Student: The target is the molybdopterin synthase sulfur carrier subunit from Betaproteobacteria, and the binder is a nanobody of 124 residues, each chain numbered sequentially from its first residue.
Target sequence: MKIRILFFASLREQLGTGAEEIELPADVATVSALRAHLKARGGAYAKAFADKSLVRIAVNQEMVSPADAVKQGDEVAFFPPVTGG
Starting nanobody: DVQLVESGGGLVQPGGSLRLSCAYSGSIDYLFAVDWYRQAPGKERELVAGIRNGYGDRADSTNYADSVKGRFTISRDSAKNTVYLQMNSLKPEDTAVYYCNAKVLVRGQLGHYWGQGTQVTVSS
How does the starting design sit on the target?

Tutor: No dependable placement is predicted for it, so we can't name any contact it makes. Every structure and every outcome we discuss is a model's prediction, untested at the bench. The target itself is a small protein that carries sulfur for building the molybdenum cofactor.

Student: Start with Y55, in the binder's CDR2. Is Y55F predicted to compromise recognition of the target?

Tutor: Yes, predicted recognition is compromised, so the starting design remains the running best. The mutation removes only a hydroxyl and keeps the ring. Neither version has a trustworthy placement, so the contacts can't tell us why the hydroxyl matters.

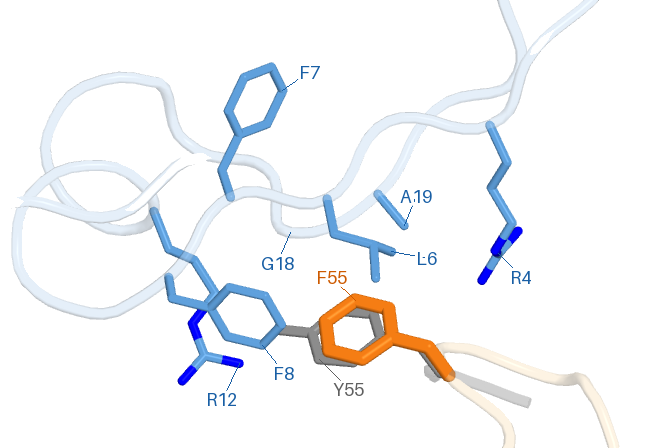
Y55F in close-up, with the old side chain in gray, the new one in orange and target residues R4, L6, F7, F8, R12, G18 and A19 in blue. In every panel, a dashed line is a polar contact in that particular model; only those that persist from model to model count as bonds in the text.

Student: Hypothetically, would R52Y+N53D+L105W, two mutations in CDR2 and one in CDR3, make this binder worse at binding the target or better?

Tutor: Worse, by prediction, and the starting design stays. The triple swaps a positive charge for an aromatic ring, a neutral side chain for an acid, and a leucine for bulky tryptophan. With no reliable contacts before or after, the loss can't be assigned to any one of them.

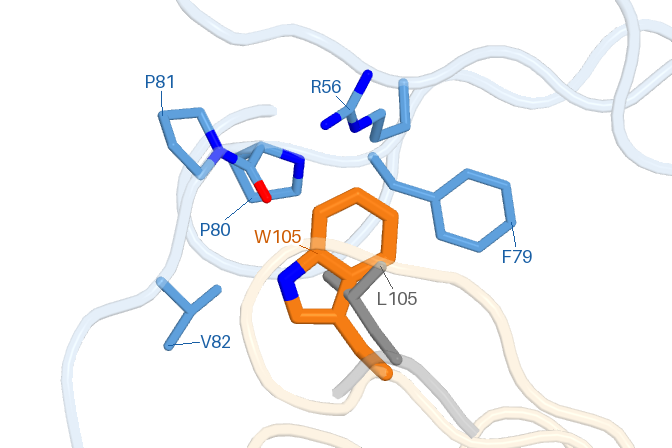
L105W in close-up, with the old binder laid onto the new pose and target residues R56, F79, P80, P81 and V82 drawn.

Student: Had the designers chosen Y30I+K103T+H112R, would the binder be expected to hold onto the target more firmly? Y30 is in CDR1, the other two in CDR3.

Tutor: No, less firmly, according to the prediction, so nothing is carried forward. CDR1 loses an aromatic ring, while CDR3 loses one positive charge and gains another. Again no interface is resolved in either version, and the cause stays open.

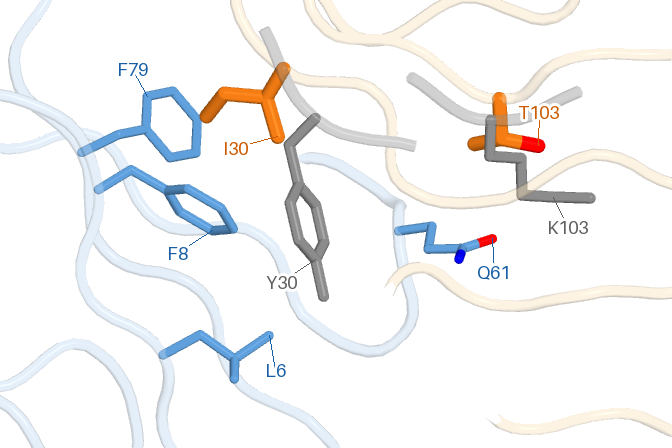
Y30I and K103T in close-up, with target residues L6, F8, Q61 and F79 drawn.

Student: Take L105 in CDR3 by itself. Does L105I do anything to predicted binding at all?

Tutor: Yes, it is predicted to weaken it, and the starting design is kept. Leucine and isoleucine are equally greasy and equal in size, differing only in where the chain branches. Without a dependable placement, we can't say what that shape change disturbs.

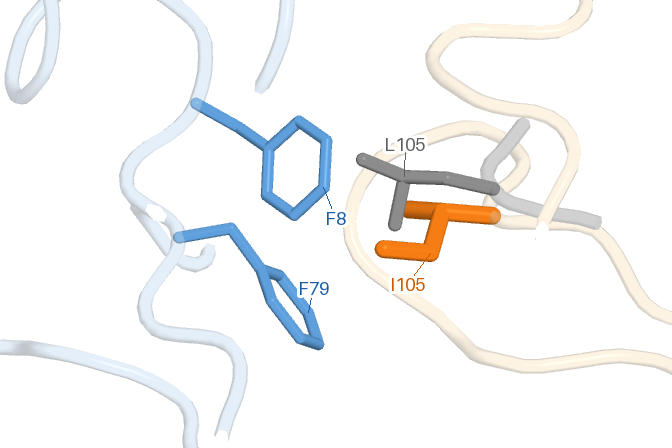
L105I in close-up, with target residues F8 and F79 drawn.

Student: Assuming the A33K+G56E variant were built, would it be expected to beat the running best at binding the target? That puts a lysine in CDR1 and a glutamate in CDR2.

Tutor: Most likely, yes, and it becomes the running best. Contacts can now be read. E56 forms a salt bridge with the target's R12 and lies against its G18 and A19, whereas K33 only grazes the target's Q61. An acid facing a base is a plausible source of the gain, but the two mutations arrive together, so neither can claim it.

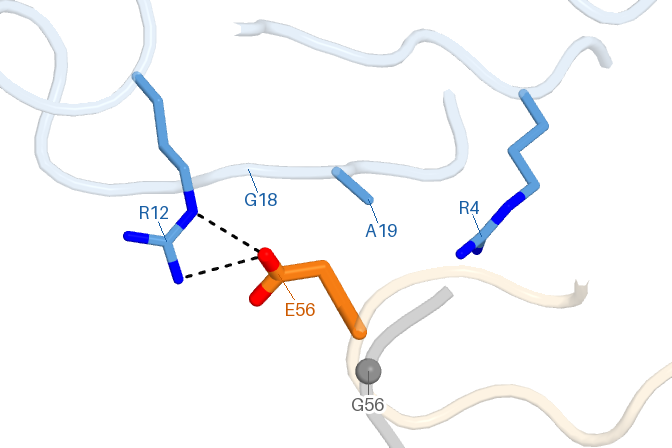
G56E in close-up, with target residues R4, R12, G18 and A19 drawn.

Student: We would like to know, if possible, whether the R52Y+G54A variant, with both mutations in CDR2, should be considered a predicted downgrade from the running best.

Tutor: Yes, a downgrade, so the A33K+G56E design stays. In that design, R52 makes a salt bridge with the target's E75, and the backbone of G54 hydrogen-bonds to the target's R4. The variant has no dependable placement. Tyrosine can't replace arginine's charge, which may be part of the problem, though G54A could contribute too.

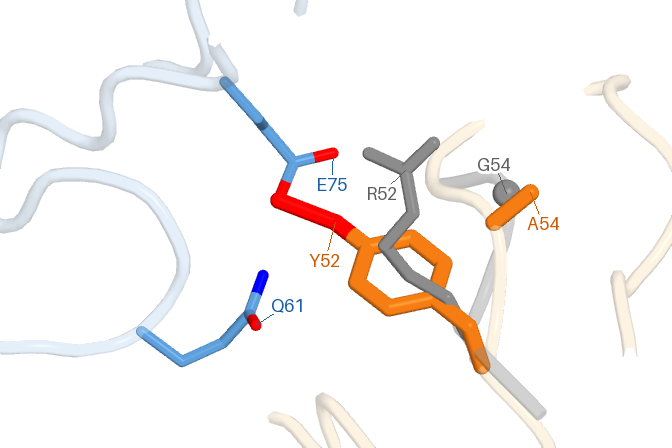
R52Y and G54A in close-up, with target residues Q61 and E75 drawn.

Student: Is G54Y+L110R, one mutation in CDR2 and one in CDR3, predicted to compromise recognition of the target?

Tutor: Yes, recognition is badly compromised in the prediction, and the running best is unchanged. There, G54 offers its backbone to the target's R4, and L110 nestles against the target's Q61, E62 and M63. Neither contact can be relied on in the variant. Perhaps a charged arginine is a poor stand-in for a greasy leucine beside M63, but the bulky tyrosine at 54 may be just as much to blame.

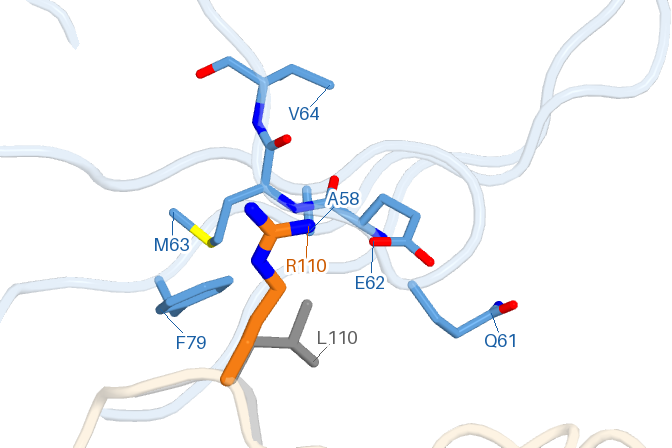
L110R in close-up, with the variant laid onto the earlier design's pose and target residues A58, Q61, E62, M63, V64 and F79 drawn.

Student: Now Y55F alone, in the design that carries K33 and E56. Hypothetically, would it make this binder worse at binding the target or better?

Tutor: Worse, by prediction, so Y55 stays. Y55 reaches the target's L6, F8, G18 and A19; its side chain hydrogen-bonds to the backbone of F7, and its own backbone bonds to R4. F55 keeps contact only with R4 and L6. F32 gains a touch on L6, but E56 slips off G18 and A19. The missing hydroxyl, which phenylalanine can't supply, probably accounts for some of this.

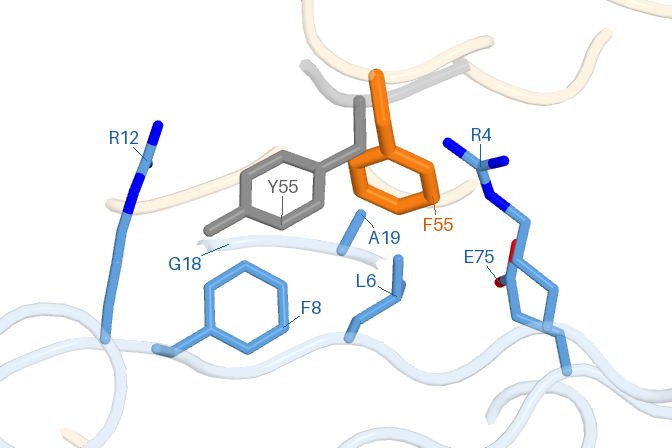
Y55F in the K33 and E56 design, with target residues R4, L6, F8, R12, G18, A19 and E75 drawn.

Student: Had the designers chosen Y30T+L105K, with Y30 in CDR1 and L105 in CDR3, would the binder be expected to hold onto the target more firmly?

Tutor: No, far less firmly, so the running best stands. Y30 rests against the target's F8, and L105 against F8 and F79. With both replaced, no dependable contact remains. A charged lysine facing two phenylalanines is an unfavorable match and a likely contributor, but threonine also gives up an aromatic ring, and the pair can't be separated.

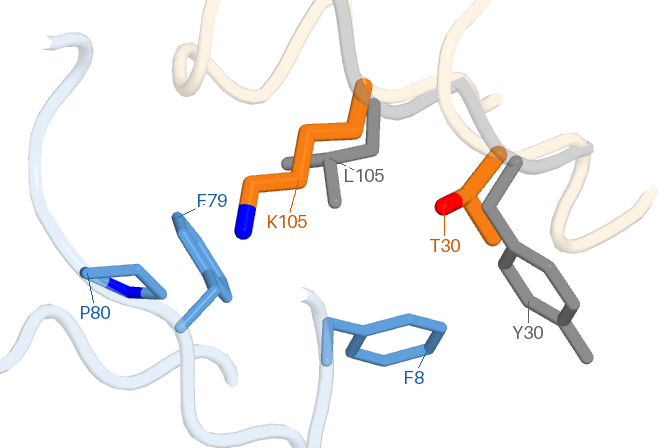
L105K and Y30T in close-up, with the variant laid onto the earlier design's pose and target residues F8, F79 and P80 drawn.

Student: F32 is in CDR1. Does F32M do anything to predicted binding at all?

Tutor: Not really; it's predicted to be neutral, and F32 is retained. F32 touches the target's F8, Q61 and A77, while M32 keeps only Q61, and Y55 loses its contact with A19. Methionine is also large and greasy, which may be why the thinner contact costs so little.

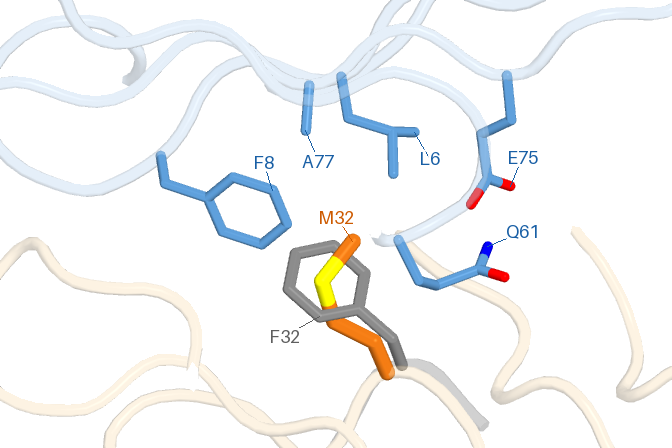
F32M in close-up, with target residues L6, F8, Q61, E75 and A77 drawn.

Student: Assuming the E56H variant were built, would it be expected to beat the running best at binding the target? This is the CDR2 glutamate from earlier.

Tutor: Probably not; it would fall short, and E56 stays. The salt bridge to the target's R12 and the contacts with G18 and A19 can no longer be relied on. Histidine carries no negative charge to pair with arginine, which likely explains the drop. Because this mutation stands alone, it speaks directly for glutamate over histidine here.

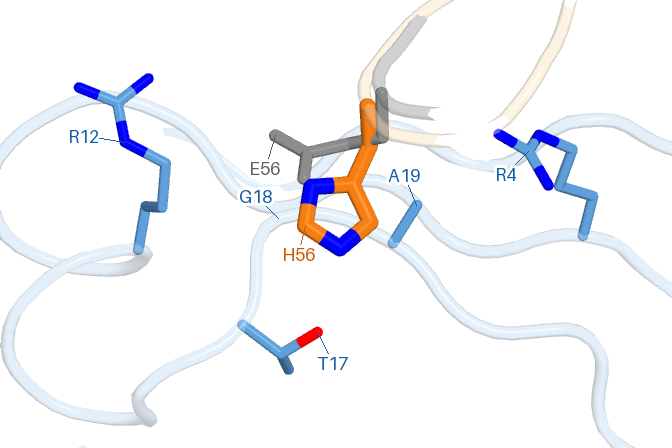
E56H in close-up, with target residues R4, R12, T17, G18 and A19 drawn.

Student: We would like to know, if possible, whether the F32N variant should be considered a predicted downgrade from the running best.

Tutor: Yes, a severe downgrade, so F32 remains. Its contacts with the target's F8, Q61 and A77 all drop out of reliable view. Asparagine is small and polar, probably a poor partner for greasy F8 and A77. Compare methionine, which held even at this position.

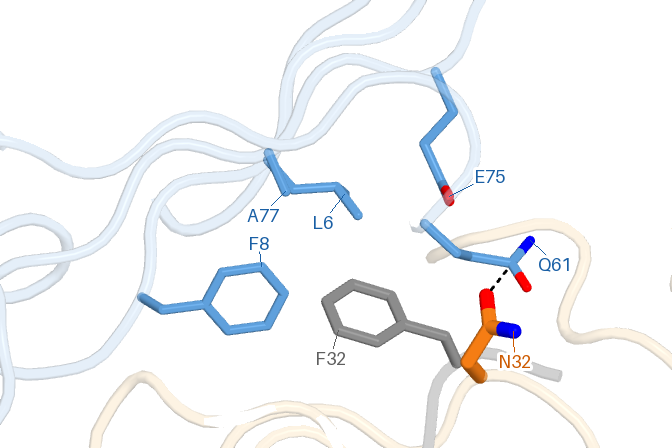
F32N in close-up, with target residues L6, F8, Q61, E75 and A77 drawn.

Student: Is K33V+Y55F+L110S, with one mutation in each CDR, predicted to compromise recognition of the target?

Tutor: Yes, heavily, and the running best is kept. K33 contributes only a faint touch on the target's Q61, but Y55 makes its hydrogen bonds to R4 and F7, and L110 covers Q61, E62 and M63. None of this is dependable in the variant. Small, polar serine gives M63 less greasy surface, a possible reason, though the three changes can't be untangled.

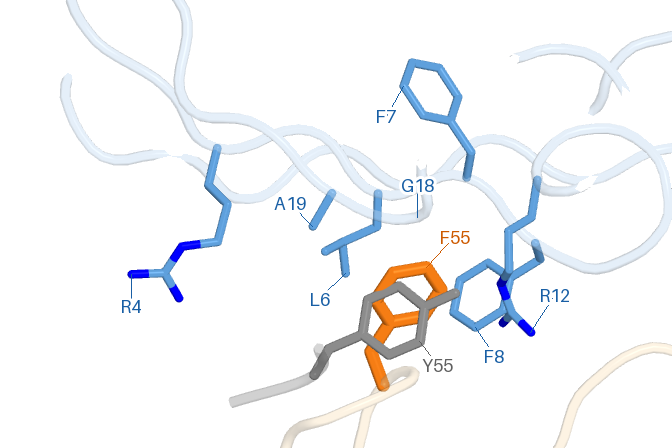
Y55F in the triple mutant, with target residues R4, L6, F7, F8, R12, G18 and A19 drawn.

Student: Hypothetically, would R107D, which flips a charge in CDR3, make this binder worse at binding the target or better?

Tutor: Better, by prediction, and D107 joins K33 and E56 in the running best. R107 leans on the target's V82. D107 makes only light contact with P81, V82, T83 and G84. Such faint contacts don't really explain the gain, but the mutation is alone, so the gain belongs to it.

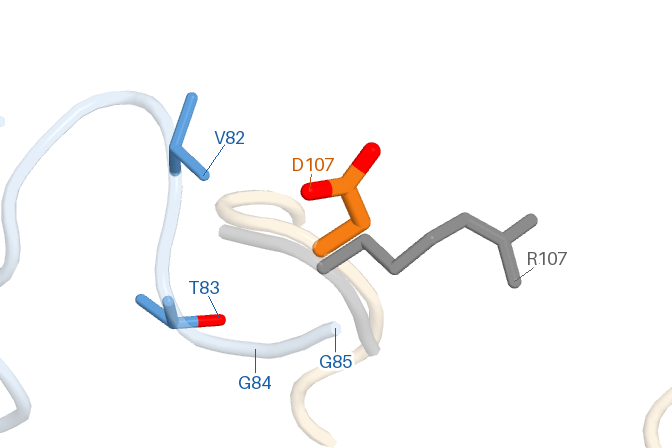
R107D in close-up, with target residues V82, T83, G84 and G85 drawn.

Student: Had the designers chosen F32M+Y55F+Q109F, one mutation per CDR, would the binder be expected to hold onto the target more firmly?

Tutor: Yes, far more firmly, and all three are carried forward. M32 keeps the target's F8 but gives up Q61 and A77. F55 keeps L6 and F8 but loses the side-chain bond to F7. F109 lies against R56, which Q109 only brushed. Elsewhere, Y30 gains a hydrogen bond to the backbone of A9, and E56 one to G18. Alone, F32M was neutral and Y55F harmful, so the larger, aromatic F109 may be what helps; it was never tried by itself, so a joint effect is equally possible.

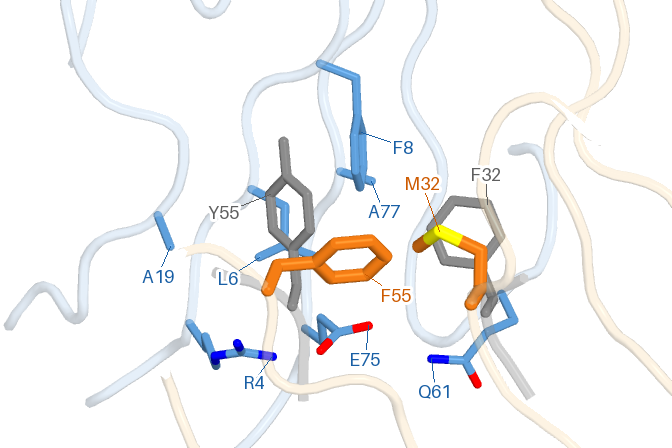
Y55F and F32M in close-up, with target residues R4, L6, F8, A19, Q61, E75 and A77 drawn.

Student: Does R52N+H112R, one mutation in CDR2 and one in CDR3, do anything to predicted binding at all?

Tutor: Yes, it weakens it greatly, so both original residues stay. R52's salt bridge to the target's E75 gives way to a faint touch on Q61, and H112 loses its hydrogen bond to the backbone of Q61 and its contact with E62. A new salt bridge from D57 to the target's R4 doesn't make up for this. Neutral asparagine can't pair with E75 as arginine does, a likely factor, but H112R shares the blame.

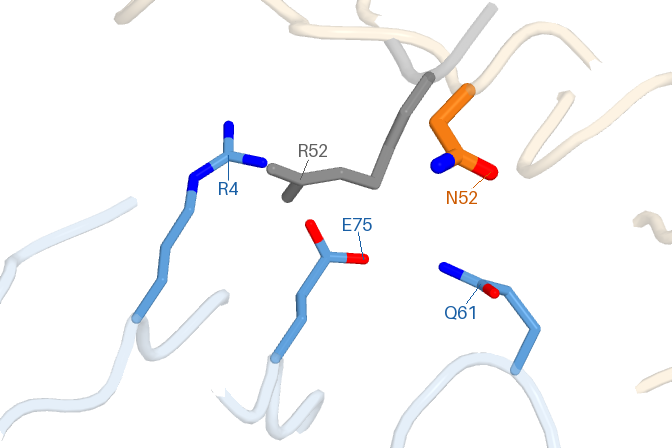
R52N in close-up, with target residues R4, Q61 and E75 drawn.

Student: Assuming the V104I+L105I variant were built, with both mutations in CDR3, would it be expected to beat the running best at binding the target?

Tutor: Most likely, yes, and both are carried forward. I105 keeps the target's F8 and F79 and adds T83, while residue 104 has no lasting target contact in either version. Elsewhere, F109 reaches M63 and R58 reaches R4, though E56 loses its bond to G18's backbone. The extra greasy contact at 105 may help, but V104I came along with it, and L105I alone fared worse in the starting design.

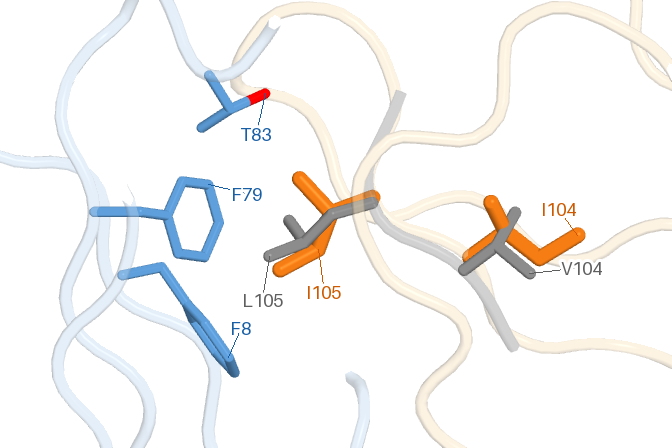
L105I and V104I in close-up, with target residues F8, F79 and T83 drawn.

Student: So which design ends up as the overall best?

Tutor: That last one, predicted to be far better than the start and now with a confidently modelled interface.
Final nanobody: DVQLVESGGGLVQPGGSLRLSCAYSGSIDYLMKVDWYRQAPGKERELVAGIRNGFEDRADSTNYADSVKGRFTISRDSAKNTVYLQMNSLKPEDTAVYYCNAKIIVDGFLGHYWGQGTQVTVSS

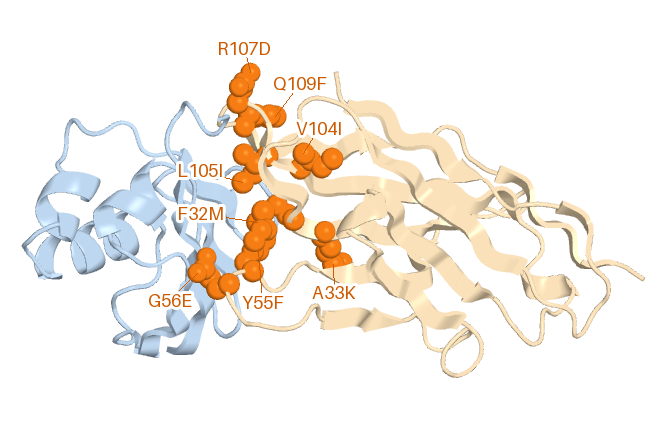
The whole final complex, with the target in pale blue, the binder in pale orange and the side chains that differ from the start as orange spheres.

Student: What does this target want from a binder, then?

Tutor: The predictions favor matching its charges and covering its greasy patches. In CDR2, position 56 wants an acid for the target's R12; histidine is worse. Position 52 appears to want arginine for E75, since tyrosine and asparagine both lost, though always in company. R58 also pairs with the target's E21, but was never varied. Glycine looks safest at 54, where the backbone meets R4, though alanine and tyrosine were tried only alongside other changes.

Against the target's F8, position 32 accepts phenylalanine or methionine, but not asparagine. Position 105, facing F8 and F79, seems to want a greasy side chain: isoleucine succeeds only beside I104, and lysine and tryptophan failed in combinations. Leucine at 110 suits M63 and Q61 better than arginine or serine seemed to, with the same caution. Aspartate beats arginine at 107.

Position 55 warns against fixed rules: tyrosine beats phenylalanine when swapped alone, yet the best design carries F55 alongside M32 and F109. So avoid losing the charge partners of R12 and E75, avoid putting polar or charged groups against the phenylalanines, and retest a single mutation when its surroundings change.